The surface this antibody covered was a largely helical face of an AraC/XylS-type helix-turn-helix protein from Acetobacter, where aromatic side chains lay among small and polar ones. The binder was an Fv, a heavy and a light variable domain.

Target sequence: MLRHAGMSERSFRRHFHGETGMTWQDWIAQARLFHAANLLAEGQRVTDVAADVGYASLSAFAKAFTNLMGISPVRFRDL

Starting design: VH: QVQLQQSGPELVRPGVSVKISCKGSGYTRKLRDMHWVKQSHAESLEWIGVIDLSNGETNYNQKFKDKATMTVDISSSTAYLELARLTSEDSAIYYCARSLGRNFPFLYWGQGTLVTVSS VL: DIVMTQTPKFLLVSAGDKVTITCKASQSIGFFLTWYQQKPGQSPKLLIYYVIYRAAGVPDRFTGSGYGTDFTFTISTVQAEDLAVYFCQQTYSYPFTFGGGTKVEIK

Predicted starting complex, target first:
């Protein structure tokens, strides 16, 4: 995770939300999914990408990716 | 491997127009956006705008709205940047670059096209 | 327009030194911050996107961090081939804007 200079994790997350308008978890989750889109564009396997960006199941990854991107990971890679 | 090949350097007089091409190889439909970037000197990169390669829709930096026209030939995967009424301030290297869409990084860059406007 | 203020403008360092470059956005850009490397005579090359993710083939010595408006790019042990101009860029909102660049030279 990103280093937060000298703050407790709770204080960092509160400060982060105040500065960005997003929870820390929401930001990490979105960044991971955008990263996944770049990996899929390089032609990597959907199952490998899901694991690389921290999803325990392919179905959870596919649901999150589709909610953000508007199409499934398989269709996105195969475009 | 996606590669972007731009047309060669242009040496032109003030007042004329120039049209630069950028052709992709290894194209995939997921690399939807083609961007144009001006580099006037080593420390000056300016985004000109973006064209959606699937439908030709454009979004211009307002600074370049009356200077630049972006078009695409979808069948050949070739994007064009036309620069009108050139002045010495238009002398620069012009790059094309591709991204997956809005908010994505510019993954692949062309080699650049040098435009020199001489008095 | 979102102004990206990049510092320092110039670094002269020895091989093995740590390089730190900062980029400050005039308003929050979320995680839509990218770092590019431009070696002499070449086009820009993607190094790091979404603050922390290295592009394919980019060595581990290149890292990014930050949030909100303040972002940092680091080369942990600079090597001779790292001589380049480095740019940050925001892709949060149009018009997309770049930092002013940092020229890194190795003595």
């Amino acid at each position: 995770m990103l280093r937060h200079a000298g703050m407790s994790e709770r204080s960092f997350r509160r400060h982060f939300h105040g500065e960005t308008g997003m929870t820390w978890q929401d930001w990490i989750a979105q960044a991971r999914l955008f990263h996944a889109a770049n990996l899929l564009a390089e032609g990597q396997r959907v199952t490998d990408v899901a694991a690389d960006v921290g999803y325990a199941s392919l179905s959870a990854f596919a649901k999150a990716f589709t909610n953000l991107m508007g199409i499934s990971p398989v269709r996105f890679r195969d475009l | 491997q996606v590669q972007l090949q731009q047309s060669g350097p242009e040496l032109v007089r003030p007042g004329v127009s120039v049209k630069i091409s950028c052709k992709g190889s290894g194209y995939t439909r997921k690399l939807r956006d083609m961007h144009w970037v001006k580099q006037s000197h080593a420390e000056s990169l300016e985004w000109i705008g973006v064209i959606d390669l699937s439908n030709g829709e454009t979004n211009y930096n307002q600074k370049f709205k009356d200077k630049a026209t972006m078009t695409v030939d979808i069948s050949s995967s070739t994007a064009y940047l036309e620069l009108a009424r050139l002045t010495s301030e238009d002398s620069a290297i012009y790059y094309c670059a591709r991204s997956l869409g809005r908010n994505f990084p510019f993954l692949y860059w062309g080699q650049g096209t040098l435009v020199t406007v001489s008095s | 327009d979102i102004v990206m203020t990049q510092t320092p403008k110039f670094l002269l360092v020895s091989a093995g030194d740590k390089v730190t470059i900062t980029c400050k956005a005039s308003q929050s850009i979320g995680f839509f911050l990218t770092w590019y490397q431009q070696k002499p005579g070449q086009s820009p090359k993607l190094l790091i996107y979404y603050v922390i993710y290295r592009a394919a083939g980019v060595p581990d010595r290149f890292t990014g961090s930050g949030y909100g408006t303040d972002f940092t790019f680091t080369i942990s042990t600079v090597q001779a081939e790292d001589l380049a101009v480095y740019f940050c860029q925001q892709t949060y909102s149009y018009p997309f804007t770049f930092g002013g660049g940092t020229k890194v030279e190795i003595k």

Residues are numbered sequentially along each chain, without an antibody numbering scheme. Nothing was measured in a lab; every structure and every effect was computed.

At the start, light F31, F32, Y49, Y50 and Y53 gathered along the target helix running from W27 to N38, and light Y67 lay against target F12, H15, F16 and E19. Heavy L100 and F104 covered the area around target A37, while heavy R29 and K30 reached the target's C-terminal end. Each mutant was made from the running best and compared with it.

## Mutant 1: light 31 and 56

For light F31Y with light A56G, the binding outlook was likely negative. F31, in CDR-L1, had rested against target W27, Q30, A31 and F34, while A56, in CDR-L2, only grazed target E42. The mutant could not be placed reliably on the target, so we had no new contacts to read and no way to divide the blame.

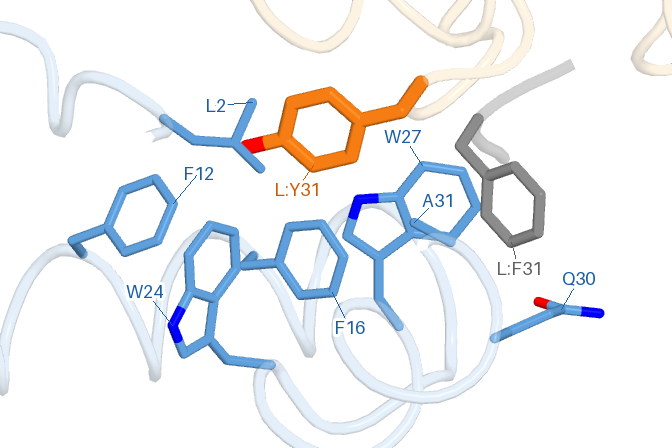
Light F31Y, with the old side chain in gray, the new one in orange, and target residues including W27, Q30 and A31 in blue. Each close-up shows one of several predicted models, with close polar atoms joined by dashes; the text counts only contacts that most of the models share.

## Mutant 2: heavy 107 and light 31

The sequence containing heavy L107T and light F31L was predicted to bind about as tightly as before. At heavy 107, in CDR-H3, threonine merely brushed target N38, as leucine had. Light L31 kept target W27, Q30 and A31 but lost F34. Elsewhere, heavy L100 let go of target A37, and light Y50 of target H35. A smaller hydrophobic side chain seemed tolerable at light 31, at least in this pairing. The starting design stayed in place.

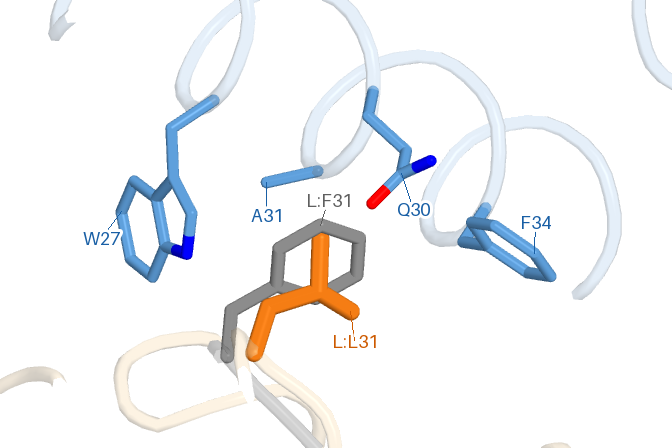
Light F31L beside target W27, Q30, A31 and F34.

## Mutant 3: light 53

Light Y53W, placed in the running best, was computed to be strongly unfavorable to binding. The CDR-L2 tyrosine had lain against target A31 and H35; with tryptophan, no dependable pose emerged. Perhaps the double ring did not fit against the helix, but we had no contacts to confirm that.

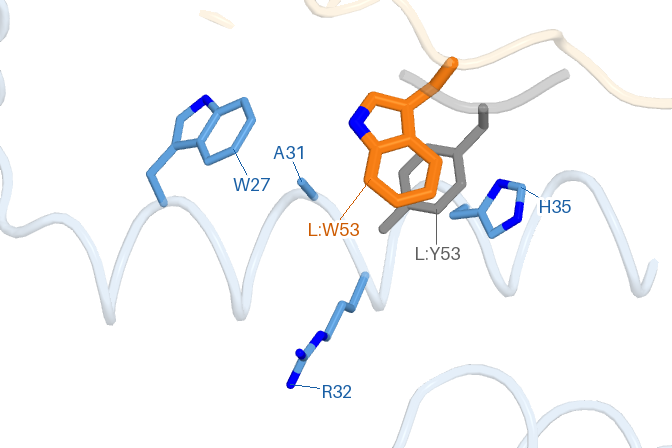
Light Y53W near target W27, A31, R32 and H35.

## Mutant 4: heavy 107

The predicted effect of heavy L107R on binding was positive. Where leucine had hardly reached target N38, arginine lay against it, hydrogen-bonded to it, and formed a salt bridge with target E42. Arginine is long and ends in a positively charged hydrogen-bond donor, which probably let it use a polar patch that leucine and threonine could not. This became the running best.

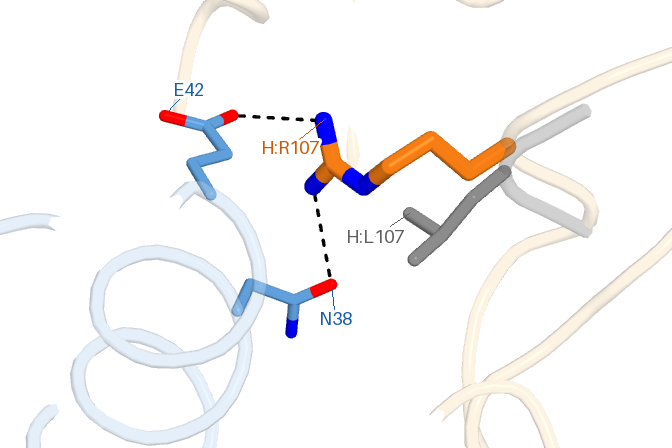
Heavy L107R with target N38 and E42.

## Mutant 5: heavy 27 and light 53

The sequence carrying heavy Y27F and light Y53H was expected to bind more loosely. Heavy Y27, in CDR-H1, had hydrogen-bonded to the backbone of target L79; phenylalanine, lacking the hydroxyl, made no lasting contact. Light H53 stayed against target H35, as tyrosine had, and added a hydrogen bond to it. The lost backbone bond was a plausible cause, but neither mutation was tested alone, and both were dropped.

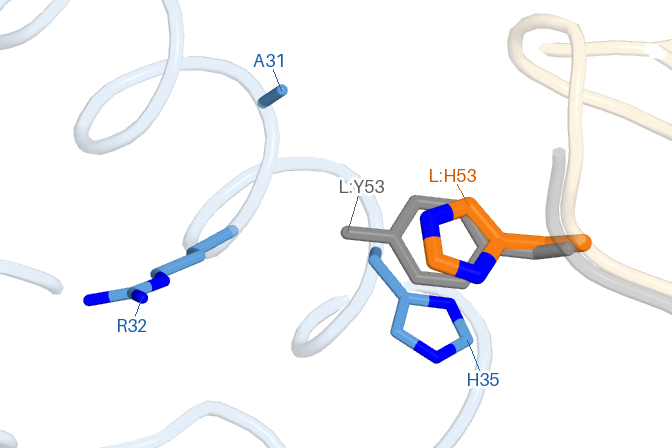
Light Y53H near target A31, R32 and H35.

## Mutant 6: light 49

In the prediction, light Y49Q was highly unfavorable to binding. This framework tyrosine had leaned on target H35 and N38 and hydrogen-bonded to H35. Glutamine hydrogen-bonded to both and still touched N38, but gave up the packing against H35. Heavy R29 also lost target L79. Notice that an extra hydrogen bond did not rescue the mutant, which suggested that the ring's broad contact with the histidine mattered more.

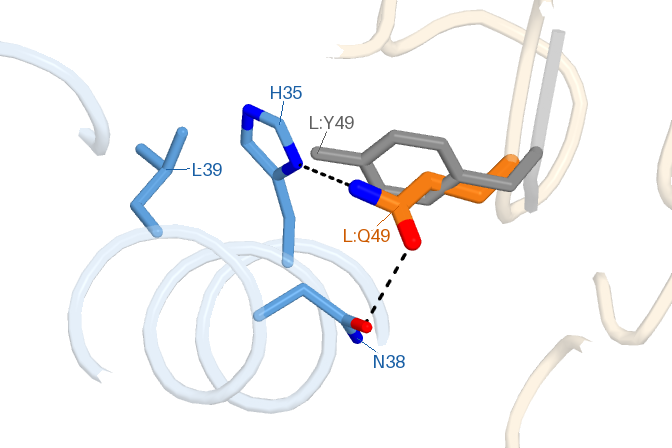
Light Y49Q beside target H35, N38 and L39.

## Mutant 7: heavy 100 and light 30

With heavy L100Y and light G30N, the binding outlook was likely positive. Heavy L100, in CDR-H3, had touched target N38, A41 and F76; tyrosine kept only A41. Light G30, in CDR-L1, had just skimmed target W27, whereas asparagine hydrogen-bonded to it.

The interface shifted around them. Heavy F104 traded target F34 and M69 for N38, light Y50 gained a hydrogen bond to target N38, and light Y67 lost its bond to target H15. The new bonds may have outweighed the losses, but we could not credit either mutation alone. Both were carried forward.

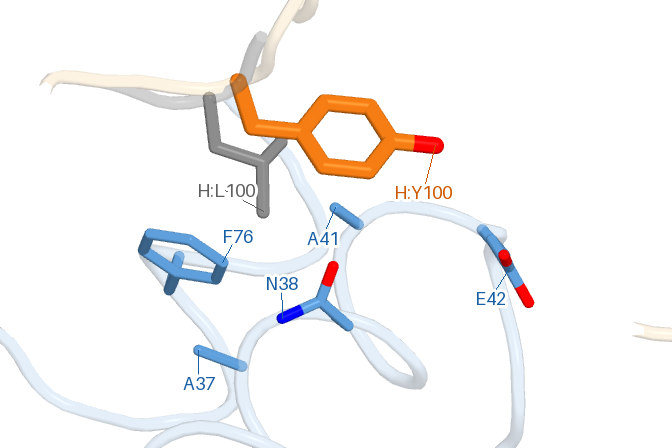
Heavy L100Y among target A37, N38, A41, E42 and F76.

## Mutant 8: light 31

The sequence containing light F31Y, this time without a partner mutation, bound more loosely in the model. Tyrosine kept phenylalanine's contacts with target W27, Q30, A31 and F34 and added a hydrogen bond to Q30, but neighboring light N30 lost its bond to target W27. The hydroxyl may have disturbed how the loop sat. Taken with the leucine result and the first mutant, this pointed to a preference for a nonpolar side chain here.

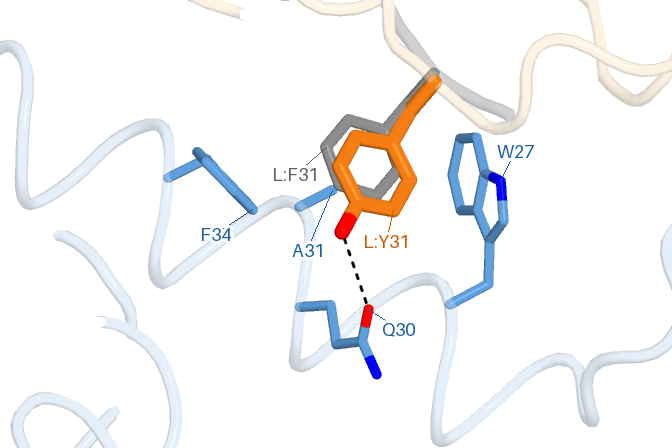
Light F31Y against target W27, Q30, A31 and F34.

## Mutant 9: heavy 103 and 104

Heavy N103S with heavy F104Y appeared, by prediction, to be very unfavorable to binding. In CDR-H3, serine lost asparagine's faint touch on target F34, while tyrosine sat on target A37 and N38 just as phenylalanine had. Light Y67 lost contact with target W27. These modest changes did not explain so large a drop, or reveal which mutation caused it.

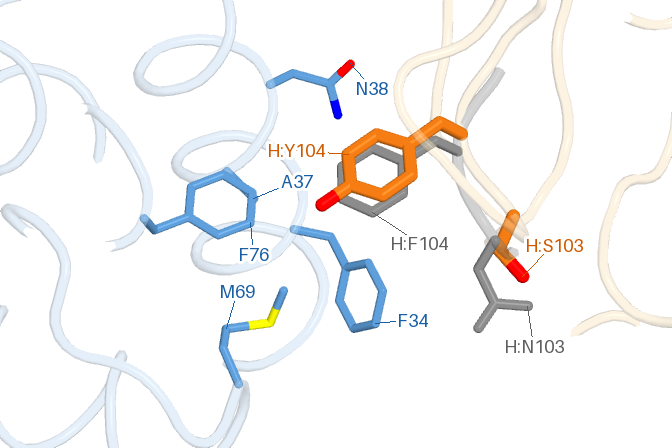
Heavy F104Y and N103S near target F34, A37, N38, M69 and F76.

## Mutant 10: heavy 100

The computed outlook for heavy Y100E was sharply negative. Glutamate still met target A41, and heavy R107 even regained packing against target N38, so the contacts alone offered little explanation. Leucine and tyrosine were both uncharged and largely hydrophobic. A carboxylate was probably costly to bury beside an alanine, especially with the acidic target E42 next door.

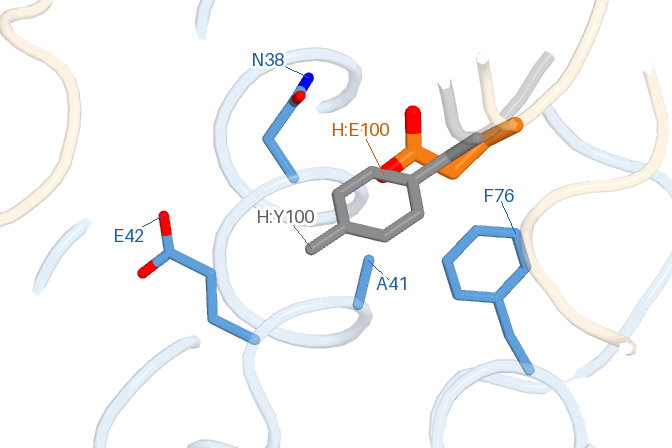
Heavy Y100E near target N38, A41, E42 and F76.

## Mutant 11: heavy 105

The sequence with heavy P105G was predicted to bind far more loosely. Proline had only grazed target N38, yet the glycine mutant had no trustworthy pose. Proline restricts a backbone and glycine frees it, so the likely loss was the shape of CDR-H3, which presented heavy Y100, F104 and R107 to the target.

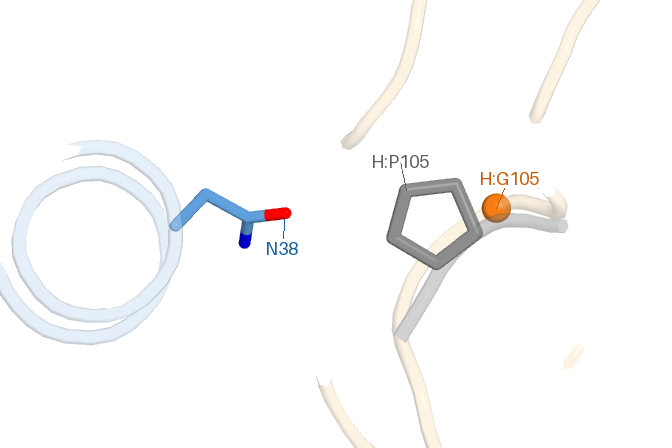
Heavy P105G near target N38, with the mutant laid onto the earlier design's pose.

## Mutant 12: light 28

Light S28L, placed in the running best, was modelled as favorable to binding. The CDR-L1 serine had made no consistent contact, while leucine reached target T20. Threonine offers a methyl group to a hydrophobic neighbor, so leucine plausibly extended the interface at its edge. This mutation was kept.

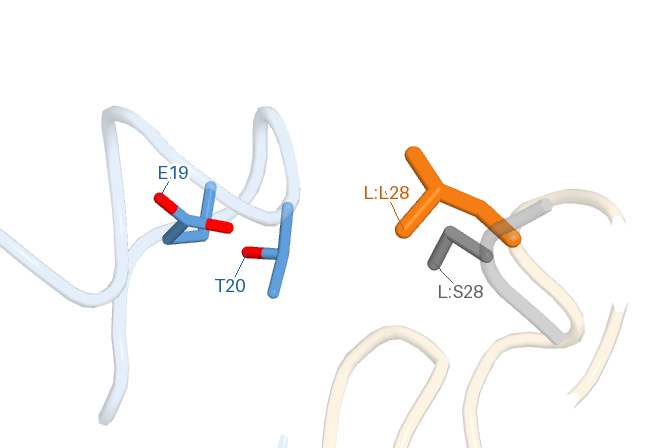
Light S28L beside target E19 and T20.

## Mutant 13: light 50 and 51

For light Y50R with light V51A, the predicted outlook was strongly negative. In CDR-L2, Y50 had covered target F34 and H35 and hydrogen-bonded to N38, while V51 lightly touched target W27. No reliable pose remained. A charge against those rings might have been unwelcome, or alanine might have supported the loop less well; this pair could not tell us.

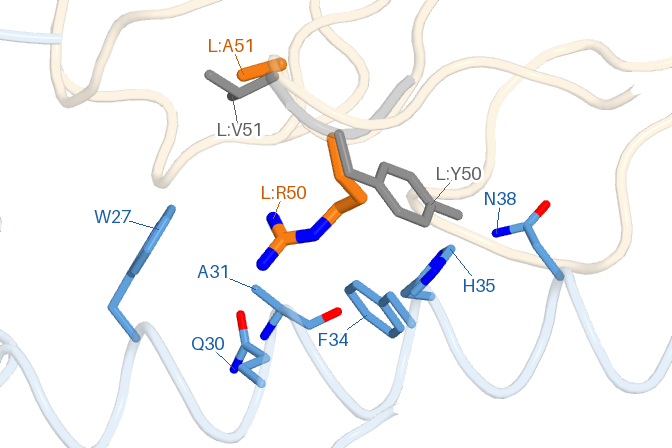
Light Y50R and V51A near target W27, Q30, A31, F34, H35 and N38.

## Mutant 14: light 50

The sequence containing light Y50V was expected to bind with roughly unchanged tightness. Valine gave up tyrosine's contact with target H35 and its bond to N38, but kept F34 and picked up A31. Heavy N103 and F104 also settled against target F34, perhaps compensating. So the ring seemed dispensable when a hydrophobic side chain took its place. The running best retained tyrosine.

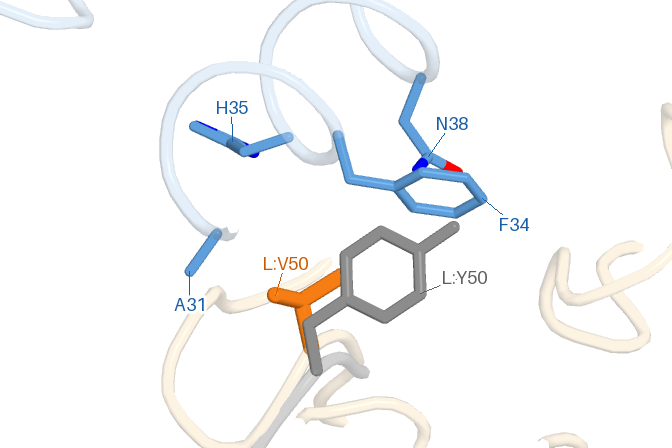
Light Y50V among target A31, F34, H35 and N38.

## Mutant 15: light 28

Light L28G was computed to be unfavorable to binding. Leucine's contact with target T20 disappeared, and glycine offered no steady replacement. Both serine and glycine had now fared worse than leucine, supporting the idea that this position benefited from hydrophobic reach. Leucine stayed.

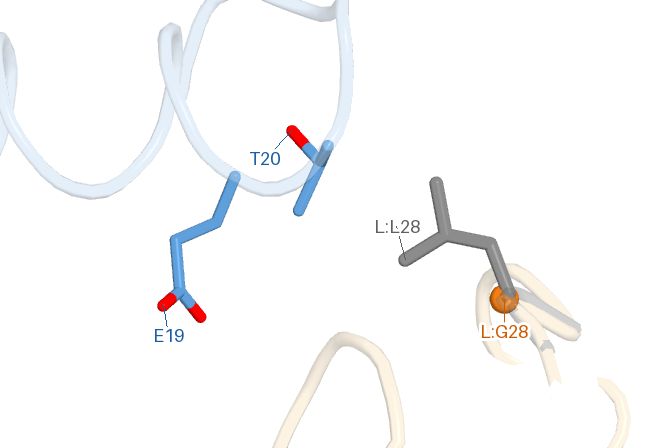
Light L28G beside target E19 and T20.

## What the target asked for

The overall best was mutant 12, carrying heavy L100Y and L107R and light S28L and G30N. Its interface was modelled with confidence, and it was predicted to bind far better than the start.

Final design: VH: QVQLQQSGPELVRPGVSVKISCKGSGYTRKLRDMHWVKQSHAESLEWIGVIDLSNGETNYNQKFKDKATMTVDISSSTAYLELARLTSEDSAIYYCARSYGRNFPFRYWGQGTLVTVSS VL: DIVMTQTPKFLLVSAGDKVTITCKASQLINFFLTWYQQKPGQSPKLLIYYVIYRAAGVPDRFTGSGYGTDFTFTISTVQAEDLAVYFCQQTYSYPFTFGGGTKVEIK

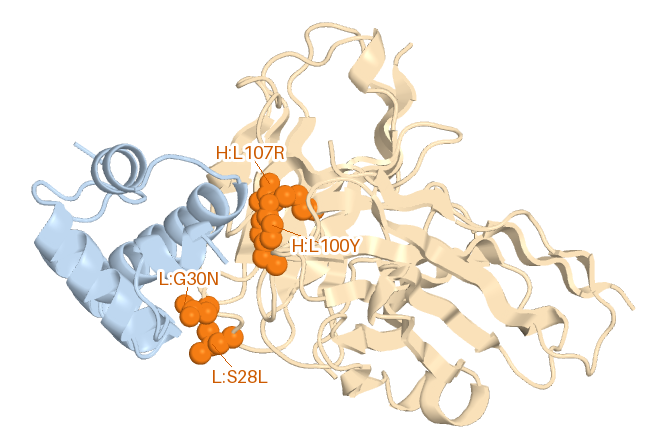
The whole final complex, with the target in pale blue, the binder in pale orange, and side chains that differ from the start as orange spheres.

The predictions favored a largely hydrophobic cover for the target helix from W27 to N38. That meant a nonpolar residue at light 31, tyrosine at light 49 and 53 against target H35, and tyrosine or valine at light 50. Light F32 on target F34, light Y67 on target F12, F16 and W27, and heavy R29 and K30 at the target's C-terminal end also carried the interface, though they were never varied.

Around that core, they favored arginine at heavy 107 for target N38 and E42, leucine at light 28 for target T20, and, as a pair, heavy Y100 on target A41 with light N30 bonding to target W27. Heavy F104 lay on target A37 and N38, with heavy P105 probably holding the loop's shape.

They disfavored a hydroxyl at light 31, glutamine at light 49, tryptophan at light 53, glycine at light 28 or heavy 105, and an acid at heavy 100. Above all, an added hydrogen bond was no guarantee of better predicted binding when it came at the expense of an existing contact.